The target is dihydrolipoamide acyltransferase from Bacteroidia.

Target sequence: MALKEGLSLTQKMVVTEKDTAIYHKSGKLEVFATPAMVAFMENTAVACIENDLEKSLDTVGIQIDTKHIKASKLGATITCTAKLVKAEAKKLSFEIVASDEEGVIGSAFHVRYVIDPVKFMSRL

Starting minibinder sequence: GAQEIKEEIIKLIKELAETEGDPVEILDKLPKLFEKLAKEDAELLKEAVEFLDGIPAKEFKTPAARTARAILLNVGESFLKEAAEEEEEEEASQ

Computed backbone of the complex, before any changes:
């Protein structure tokens, strides 16, 4: 397994109705929902290492510590960068930053484990 | 040595099964020990992984510990597979 520390990926999304706090029932405002930002951050970490991970393998998240410090309106473009900062004994640690057109909106520290998904699911 | 690593792994597996708290500390320790043991003596790692597999998930006291069990079985088996592949590669190069 050749997951190198320093692997990085930047992704973009546009905030749609489905990504808003009112849609997620995480508030009543038409702004980018915290859970939607967290989902995008996790997706970015998964995508960050996807091409360097053996095709039969996947990862499972066990921790995501987030801050969401700026509201973004419906239609905002969100840019998210995930960086693999530590890879040891199948444990992957990521630093993640999200921004909109006006600057940083949030950050996260995220931990995942590399697993065989068939075996993992069979043992739940 | 390798036997001592195996004994520490067994001890931590037993602690995981009995814990009522957060398994995160054990999840931090066991994968590193699995990796180390795989390099020193893969047969001993196989025995330790079989020990873990032999404890039914329902005997782990908390749902979090049961999920940790599933992760650790995956991790241990991954290291055993890598050790077996390395052995095959070495034999093919002879």
């Amino acid at each position: 397994m050749a997951l190198k520390e320093g692997l990085s990926l930047t992704q973009k999304m546009v905030v749609t109705e489905k990504d808003t706090a009112i849609y997620h029932k995480s508030g009543k405002l038409e702004v980018f929902a915290t859970p939607a930002m967290v989902a995008f951050m996790e997706n970015t970490a998964v995508a960050c290492i996807e091409n360097d991970l053996e095709k039969s393998l996947d990862t499972v998240g066990i921790q995501i510590d987030t801050k969401h410090i700026k509201a973004s309106k419906l239609g905002a473009t969100i840019t998210c960068t995930a960086k693999l900062v530590k890879a040891e004994a199948k444990k992957l640690s990521f630093e993640i930053v999200a921004s909109d057109e006006e600057g940083v909106i949030g950050s996260a520290f995220h931990v995942r484990y590399v697993i065989d998904p068939v075996k993992f699911m069979s043992r739940l | 040595g390798a036997q001592e690593i195996k004994e520490e792994i067994i001890k931590l597996i037993k602690e995981l099964a009995e814990t009522e708290g957060d398994p995160v500390e054990i999840l931090d320790k066991l994968p590193k020990l699995f990796e180390k043991l795989a390099k020193e003596d893969a047969e001993l790692l196989k025995e330790a992984v079989e020990f873990l597999d032999g404890i039914p998930a329902k005997e782990f006291k908390t749902p979090a510990a049961r999920t940790a069990r599933a992760i650790l079985l995956n991790v241990g088996e991954s290291f055993l597979k890598e050790a077996a592949e390395e052995e095959e590669e070495e034999e093919a190069s002879q």

All structures and binding effects described here are computed predictions, with no experimental measurement behind them.

## Round 1: P31L, R69K, E77Y

Swapping P31L in binder helix 2 together with R69K and E77Y in helix 4 sharply reduces predicted binding. In the starting design, P31 rests against target A89 and Y113, R69 grazes target R123, and E77 forms salt bridges with target K119 and R123. The variant has no reliable pose. Losing the acid at 77 or adding bulk at 31 could be responsible, and the starting design remains the incumbent.

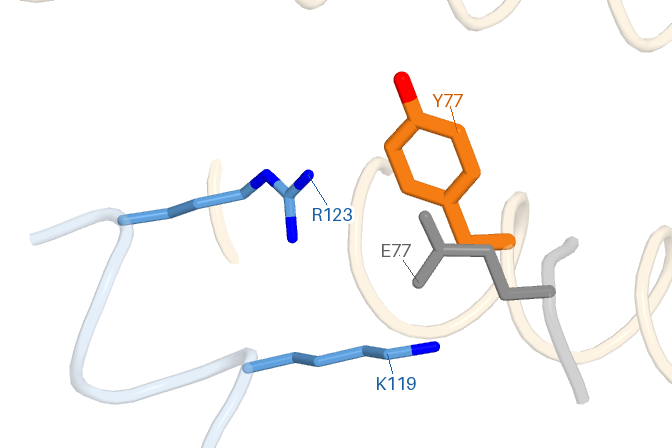
Binder swap E77Y beside target K119 and R123, with the old side chain in gray, the new one in orange and target residues in blue. In every panel, a dashed line is a polar contact in that particular model; only those that persist from model to model count as bonds in the text.

## Round 2: I71F

On its own, I71F in helix 4 is expected to hurt badly. The incumbent's I71 sits against a hydrophobic patch made of target V60, Y113 and F120. Phenylalanine is also nonpolar, yet the variant cannot be placed with confidence, which suggests that the rigid ring is too large or poorly shaped for this site. I71 stays.

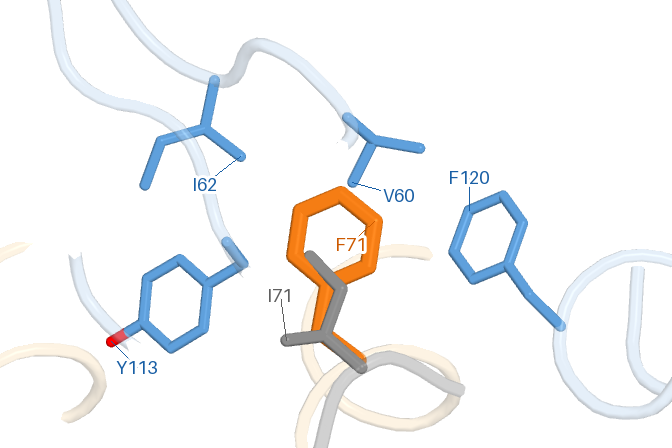
Binder swap I71F among target V60, I62, Y113 and F120.

## Round 3: V24L, V75I, K81E

With V24L in helix 2 and V75I and K81E in helix 4, predicted binding is improved. L24 just reaches target I62, where valine had no lasting contact. I75 keeps the packing against target K90 and extends it to Y113. E81 replaces an unengaged lysine and forms a salt bridge with target K119. Longer hydrophobic side chains and a complementary charge may each contribute, and all three swaps pass into the new incumbent.

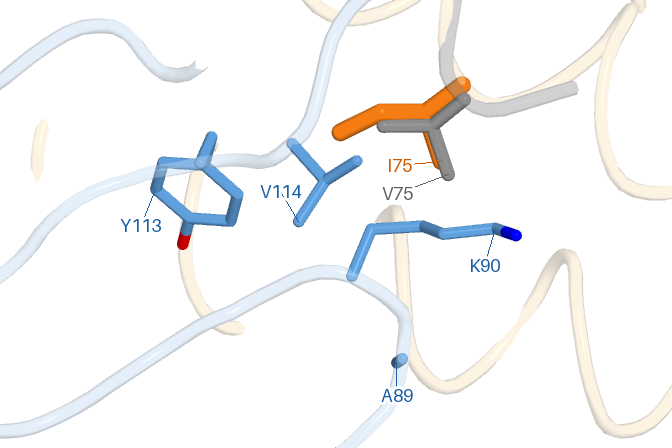
Binder swap V75I with target A89, K90, Y113 and V114.

## Round 4: E35D

Predicted binding is essentially unchanged by E35D in helix 2. The incumbent's E35 lies against target A89, while the shorter aspartate makes no consistent contact. That packing therefore seems to be worth little. The incumbent stays, with E35.

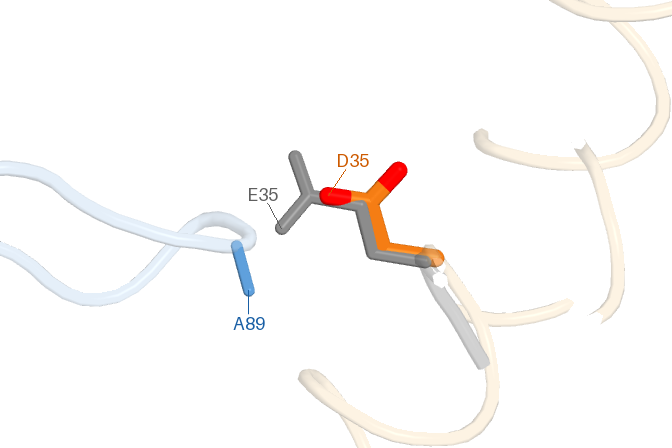
Binder swap E35D near target A89.

## Round 5: E35W, N74K, E81Q

The combination of E35W, N74K and E81Q greatly reduces predicted binding. In the incumbent, E35 touches target A89 and E81 pairs with target K119, while N74, in helix 4, fits against target I115 and D116 and hydrogen-bonds to the D116 backbone. No dependable pose emerges for the variant. Lysine at 74 may break that bond and bring positive charge toward a basic target helix, but the other swaps could share the blame. None is kept.

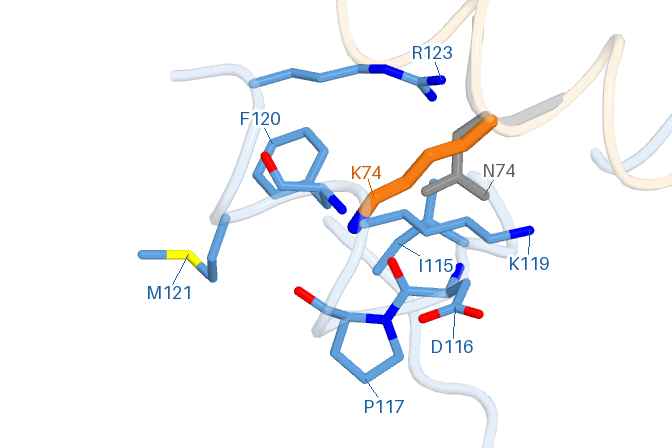
Binder swap N74K, overlaid on the incumbent's pose, with target residues including I115, D116, K119 and R123.

## Round 6: E20K, P31A, T62S

Two loop swaps, E20K and T62S, join P31A in helix 2, and the set is expected to help. Neither loop position engages the target before or after. A31 only brushes target A89 and Y113, where proline packed against A89.

Elsewhere, binder L24 gains packing on target Q63, and binder E35 comes close to the like-charged target E88. Binder L27 loses its backbone hydrogen bond to target Y113, binder I75 loses its packing on that ring, and binder S78 loses its hydrogen bond to target K90. These mixed contacts do not readily explain the gain, though a small residue at 31 may let helix 2 settle differently. This variant becomes the incumbent.

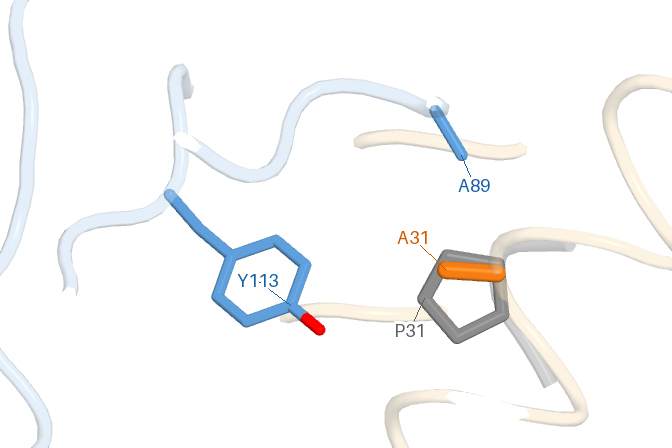
Binder swap P31A opposite target A89 and Y113.

## Round 7: N74M

N74M alone reduces predicted binding by a wide margin and leaves the binder without a trustworthy pose. Methionine could in principle pack against target I115 and D116 as asparagine does, but it lacks the amide that bonds to the D116 backbone. That polar contact probably helps to anchor helix 4. The incumbent keeps N74.

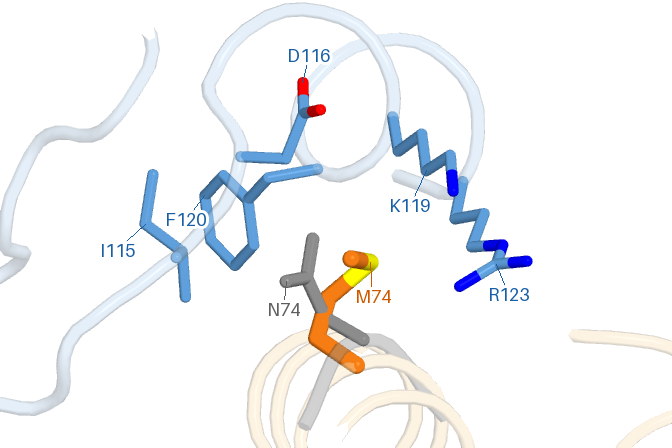
Binder swap N74M with target I115, D116, K119, F120 and R123.

## Round 8: L24N, N74T, I75F

Together, L24N, N74T and I75F are expected to hurt severely. The incumbent sets L24 against target I62 and Q63, N74 against target I115 and D116, and I75 against target K90. The variant's placement is too uncertain to give new contacts. Asparagine removes hydrophobic surface at 24, threonine may be too short for the backbone bond at 74, and phenylalanine may crowd position 75. All three are dropped.

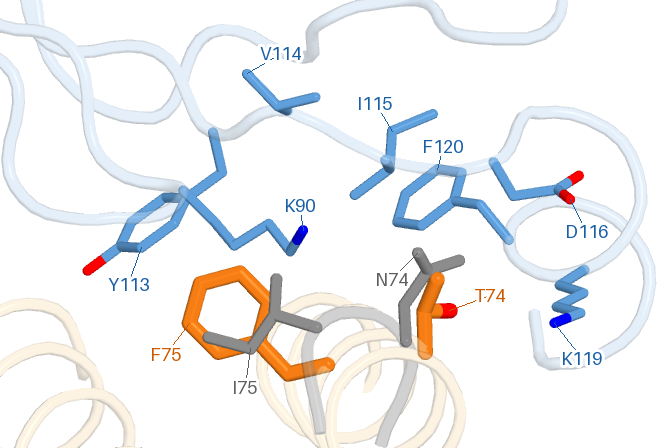
Binder swaps N74T and I75F with target residues including K90, Y113, I115 and D116.

## Round 9: K29Q

The helix 2 swap K29Q leaves predicted binding about the same. Neither lysine nor glutamine has a steady partner on the target, so the charge here appears to matter little. The incumbent is retained.

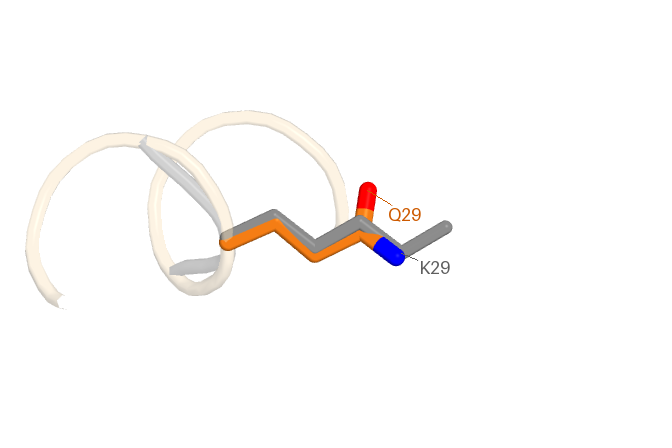
Binder swap K29Q, with no target residue near enough to be drawn.

## Round 10: K32E, D53K, A64R

Predicted binding is strongly reduced by K32E, D53K and A64R. Binder K32 lies against target E88, and glutamate there puts two acids side by side. Binder D53, in helix 3, has a salt bridge with target R123, and lysine there brings two positive charges together. Position 64 stays out of contact.

Binder D28 gains packing on target K91 and a hydrogen bond to target Y113, and binder A31 settles onto that ring. The charge reversals plausibly outweigh these gains, although neither is tested alone. The incumbent stands.

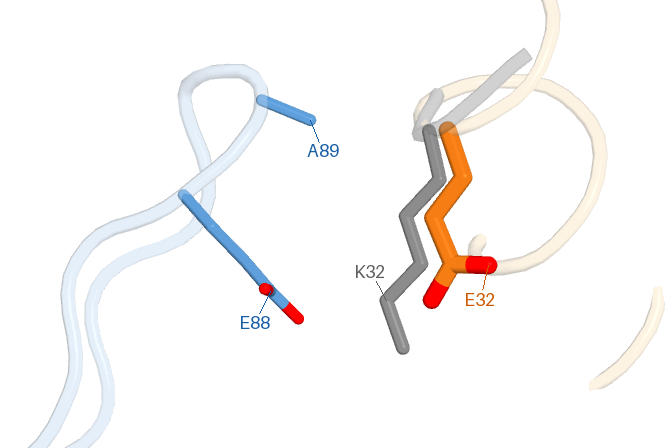
Binder swap K32E beside target E88 and A89.

## Round 11: D53E, A64R, N74D

Combining D53E, A64R and N74D reduces predicted binding. E53 loses the salt bridge to target R123, and R64 again finds no partner. D74 keeps the packing on target I115 and D116 and the bond to the D116 backbone, adding a bond to the target F120 backbone and a salt bridge with R123. Binder A70 also gains packing on target F120.

The contacts alone do not account for the loss. The broken bridge at 53 or the cost of partly burying a charge at 74 might, and the swaps are not carried forward.

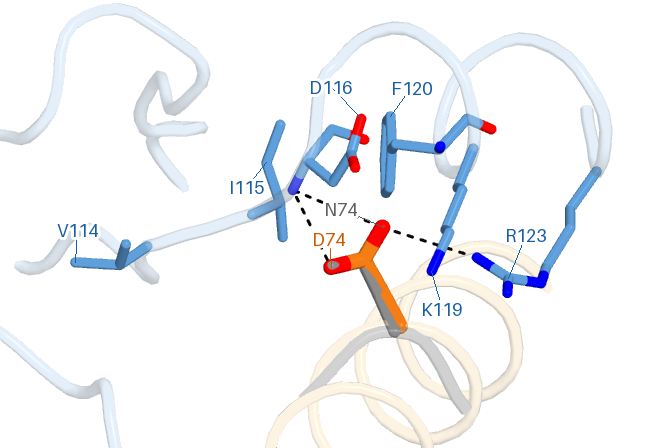
Binder swap N74D with target residues including I115, D116, F120 and R123.

## Round 12: L27F

A single swap in helix 2, L27F, is expected to hurt a great deal. Leucine rests on target Y113, and phenylalanine reaches target I62 as well. Binder A31 gains packing on target Y113, and binder A70 on target F120 and R123, but binder K32 and E35 both lose their proximity to target E88. The ring may push the helix into a less favorable position despite the added contacts. L27 stays.

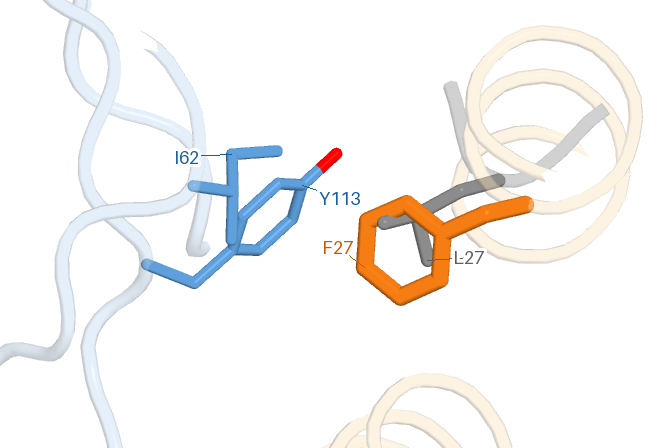
Binder swap L27F against target I62 and Y113.

## Round 13: A70L

A70L in helix 4 improves predicted binding. The incumbent's alanine only grazes target F120, whereas leucine lies against R123 and L124 at the target's C-terminal end. The longer side chain probably covers nonpolar surface on the arginine stem and the neighboring leucine. Because the swap is made alone, the gain belongs to it, and L70 enters the incumbent.

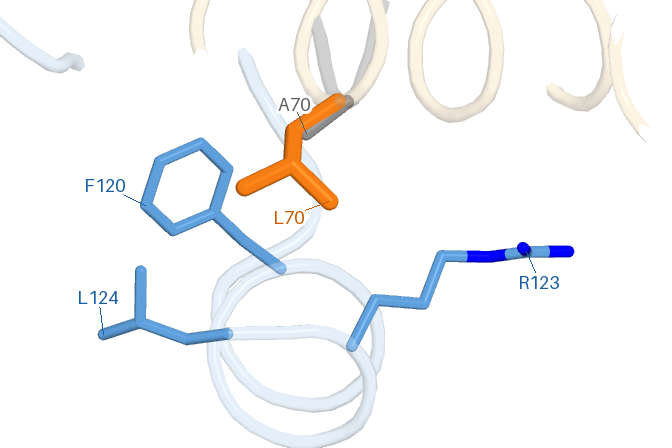
Binder swap A70L with target F120, R123 and L124.

## Round 14: D28R, E35P, I71V

With D28R, E35P and I71V, predicted binding is much reduced and no convincing pose remains. D28R removes the acid that pairs with target K91. E35P puts a helix-disrupting residue where the binder meets target A89, and I71V trims a side chain that rests on target V60 and Y113. Any of these could contribute, and the incumbent is unchanged.

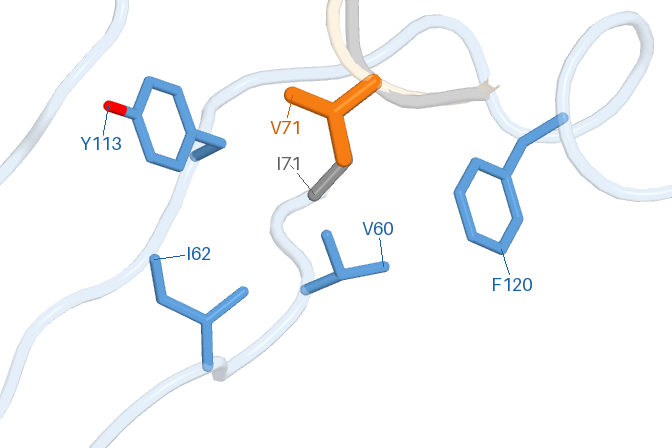
Binder swap I71V, overlaid on the incumbent's pose, with target V60, I62, Y113 and F120.

## Round 15: F79L

F79L in helix 4 is expected to hurt substantially. The binder's ring lies across A89 and K90 in a target loop, while leucine makes only glancing contact with K90. Binder E35 no longer sits near target E88, but any relief from repulsion is evidently insufficient. The loop seems to need the broad surface of phenylalanine, which is kept.

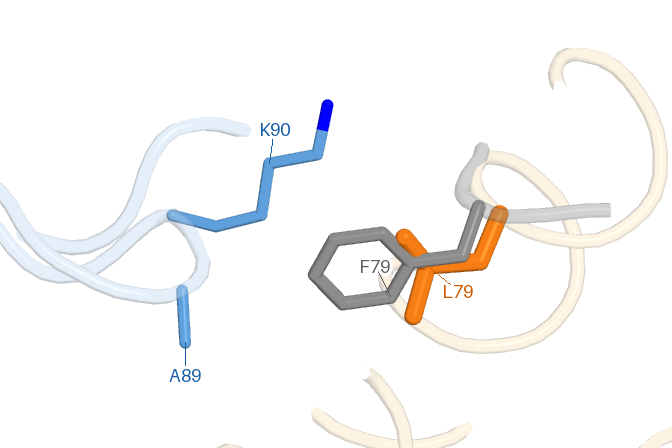
Binder swap F79L at target A89 and K90.

## Round 16: A31V

Predicted binding is sharply reduced by A31V. Alanine lightly touches target A89 and Y113, and valine packs more fully on Y113. Meanwhile, binder F79 loses its packing on target A89, and binder E35 is no longer close to target E88. A branched side chain may wedge the binder away from this loop, and valine also suits a helix less well than alanine. A31 remains.

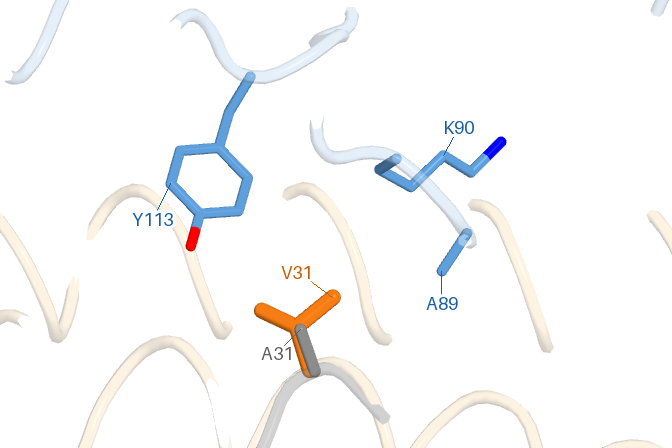
Binder swap A31V with target A89, K90 and Y113.

## Round 17: L24V, L27M, L70V

The swaps L24V, L27M and L70V are together expected to hurt. V24 only skims target I62 and Q63, where leucine packed, while M27 preserves contact with target Y113. V70 keeps target R123 but trades L124 for F120. Target R123 also loses its salt bridge with binder D53 and its proximity to the like-charged binder R69. The shorter reach of the valines is a plausible cause, though no swap is isolated. The incumbent keeps its leucines.

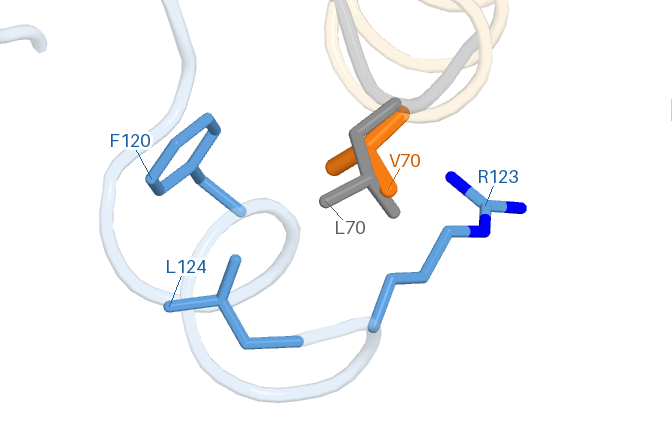
Binder swap L70V near target F120, R123 and L124.

## Round 18: L70A, F79L, A83V

Making L70A, F79L and A83V in helix 4 greatly reduces predicted binding, and the variant has no credible placement. L70A removes the side chain that reaches target R123 and L124, undoing the swap from round 13. F79L removes the ring from target A89 and K90, which is costly even alone. Those losses could suffice, so little can be said about position 83, which has no stable contact in the incumbent. The set is discarded.

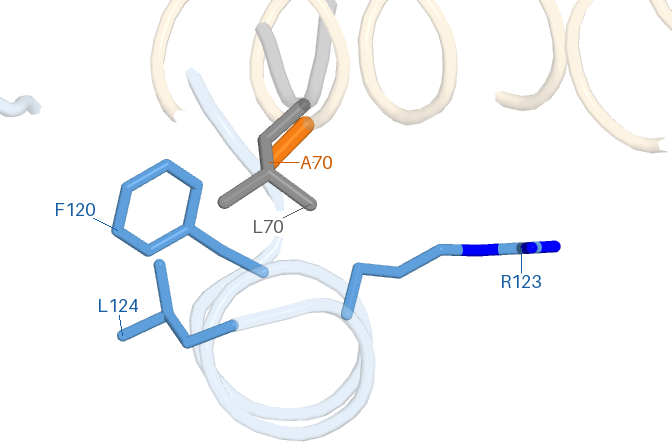
Binder swap L70A with target F120, R123 and L124.

## Round 19: E77D, F79W, E81L

Predicted binding is reduced when E77D, F79W and E81L are combined. The shorter D77 packs and pairs with target K119 but loses the bridge to R123. W79 retains target K90 and loses A89, and L81 gives up the bridge to target K119. Weaker charge pairing and a poorer ring fit may both play a part. The incumbent holds.

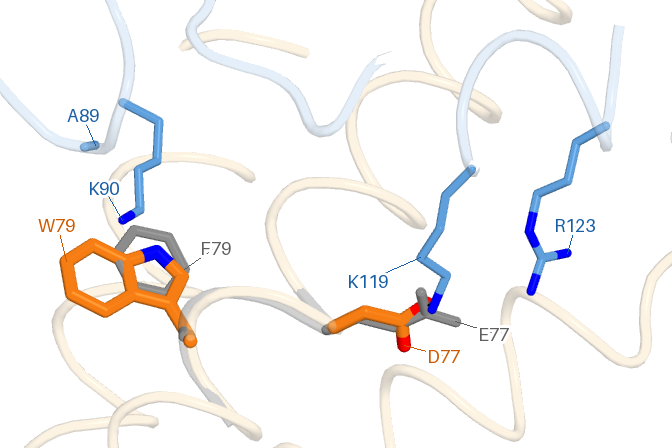
Binder swaps F79W and E77D with target A89, K90, K119 and R123.

## The resulting design

The best design overall is the incumbent from round 13, which carries E20K, V24L, P31A, T62S, A70L, V75I and K81E. Its predicted binding is greatly improved over the start, and its interface is modelled with confidence.

Final sequence: GAQEIKEEIIKLIKELAETKGDPLEILDKLAKLFEKLAKEDAELLKEAVEFLDGIPAKEFKSPAARTARLILLNIGESFLEEAAEEEEEEEASQ

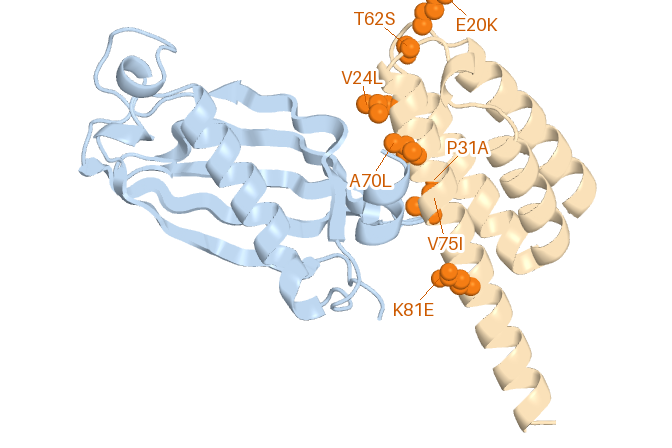
The whole final complex, with the target in pale blue, the binder in pale orange and side chains that differ from the start as orange spheres.

## What the predictions favor

The predictions favor closely fitted hydrophobic side chains on binder helices 2 and 4. L24 meets target I62 and Q63, L27 meets target Y113, I71 meets target V60 and Y113, and I75 meets target K90. Single swaps support leucine at 70, reaching target R123 and L124, and phenylalanine at 79, covering target A89 and K90. Position 31 does best with a small alanine. Position 74 favors asparagine, bonded to the backbone of target D116. Every variant replacing it fares worse, though only methionine is tested alone.

Around this core, the favored design sets acids against the target's basic residues: binder D28 with target K91, E82 with target K90, D53 with target R123, E81 with target K119, and E77 with target K119 and R123. Binder K32 lies against the acidic target E88. Support for these charges comes from modelled contacts and combined swaps, so their individual worth is uncertain. Binder positions 29 and 35 tolerate the mild swaps tried there alone.

The changes to avoid, by these predictions, are phenylalanine at 27 or 71, branched bulk at 31, smaller side chains at 70 or 79, replacement of N74, and charge reversals facing target E88, K91 or R123. Added contact is no assurance of better predicted binding, since a larger side chain can gain local packing while the binder loses its fit elsewhere.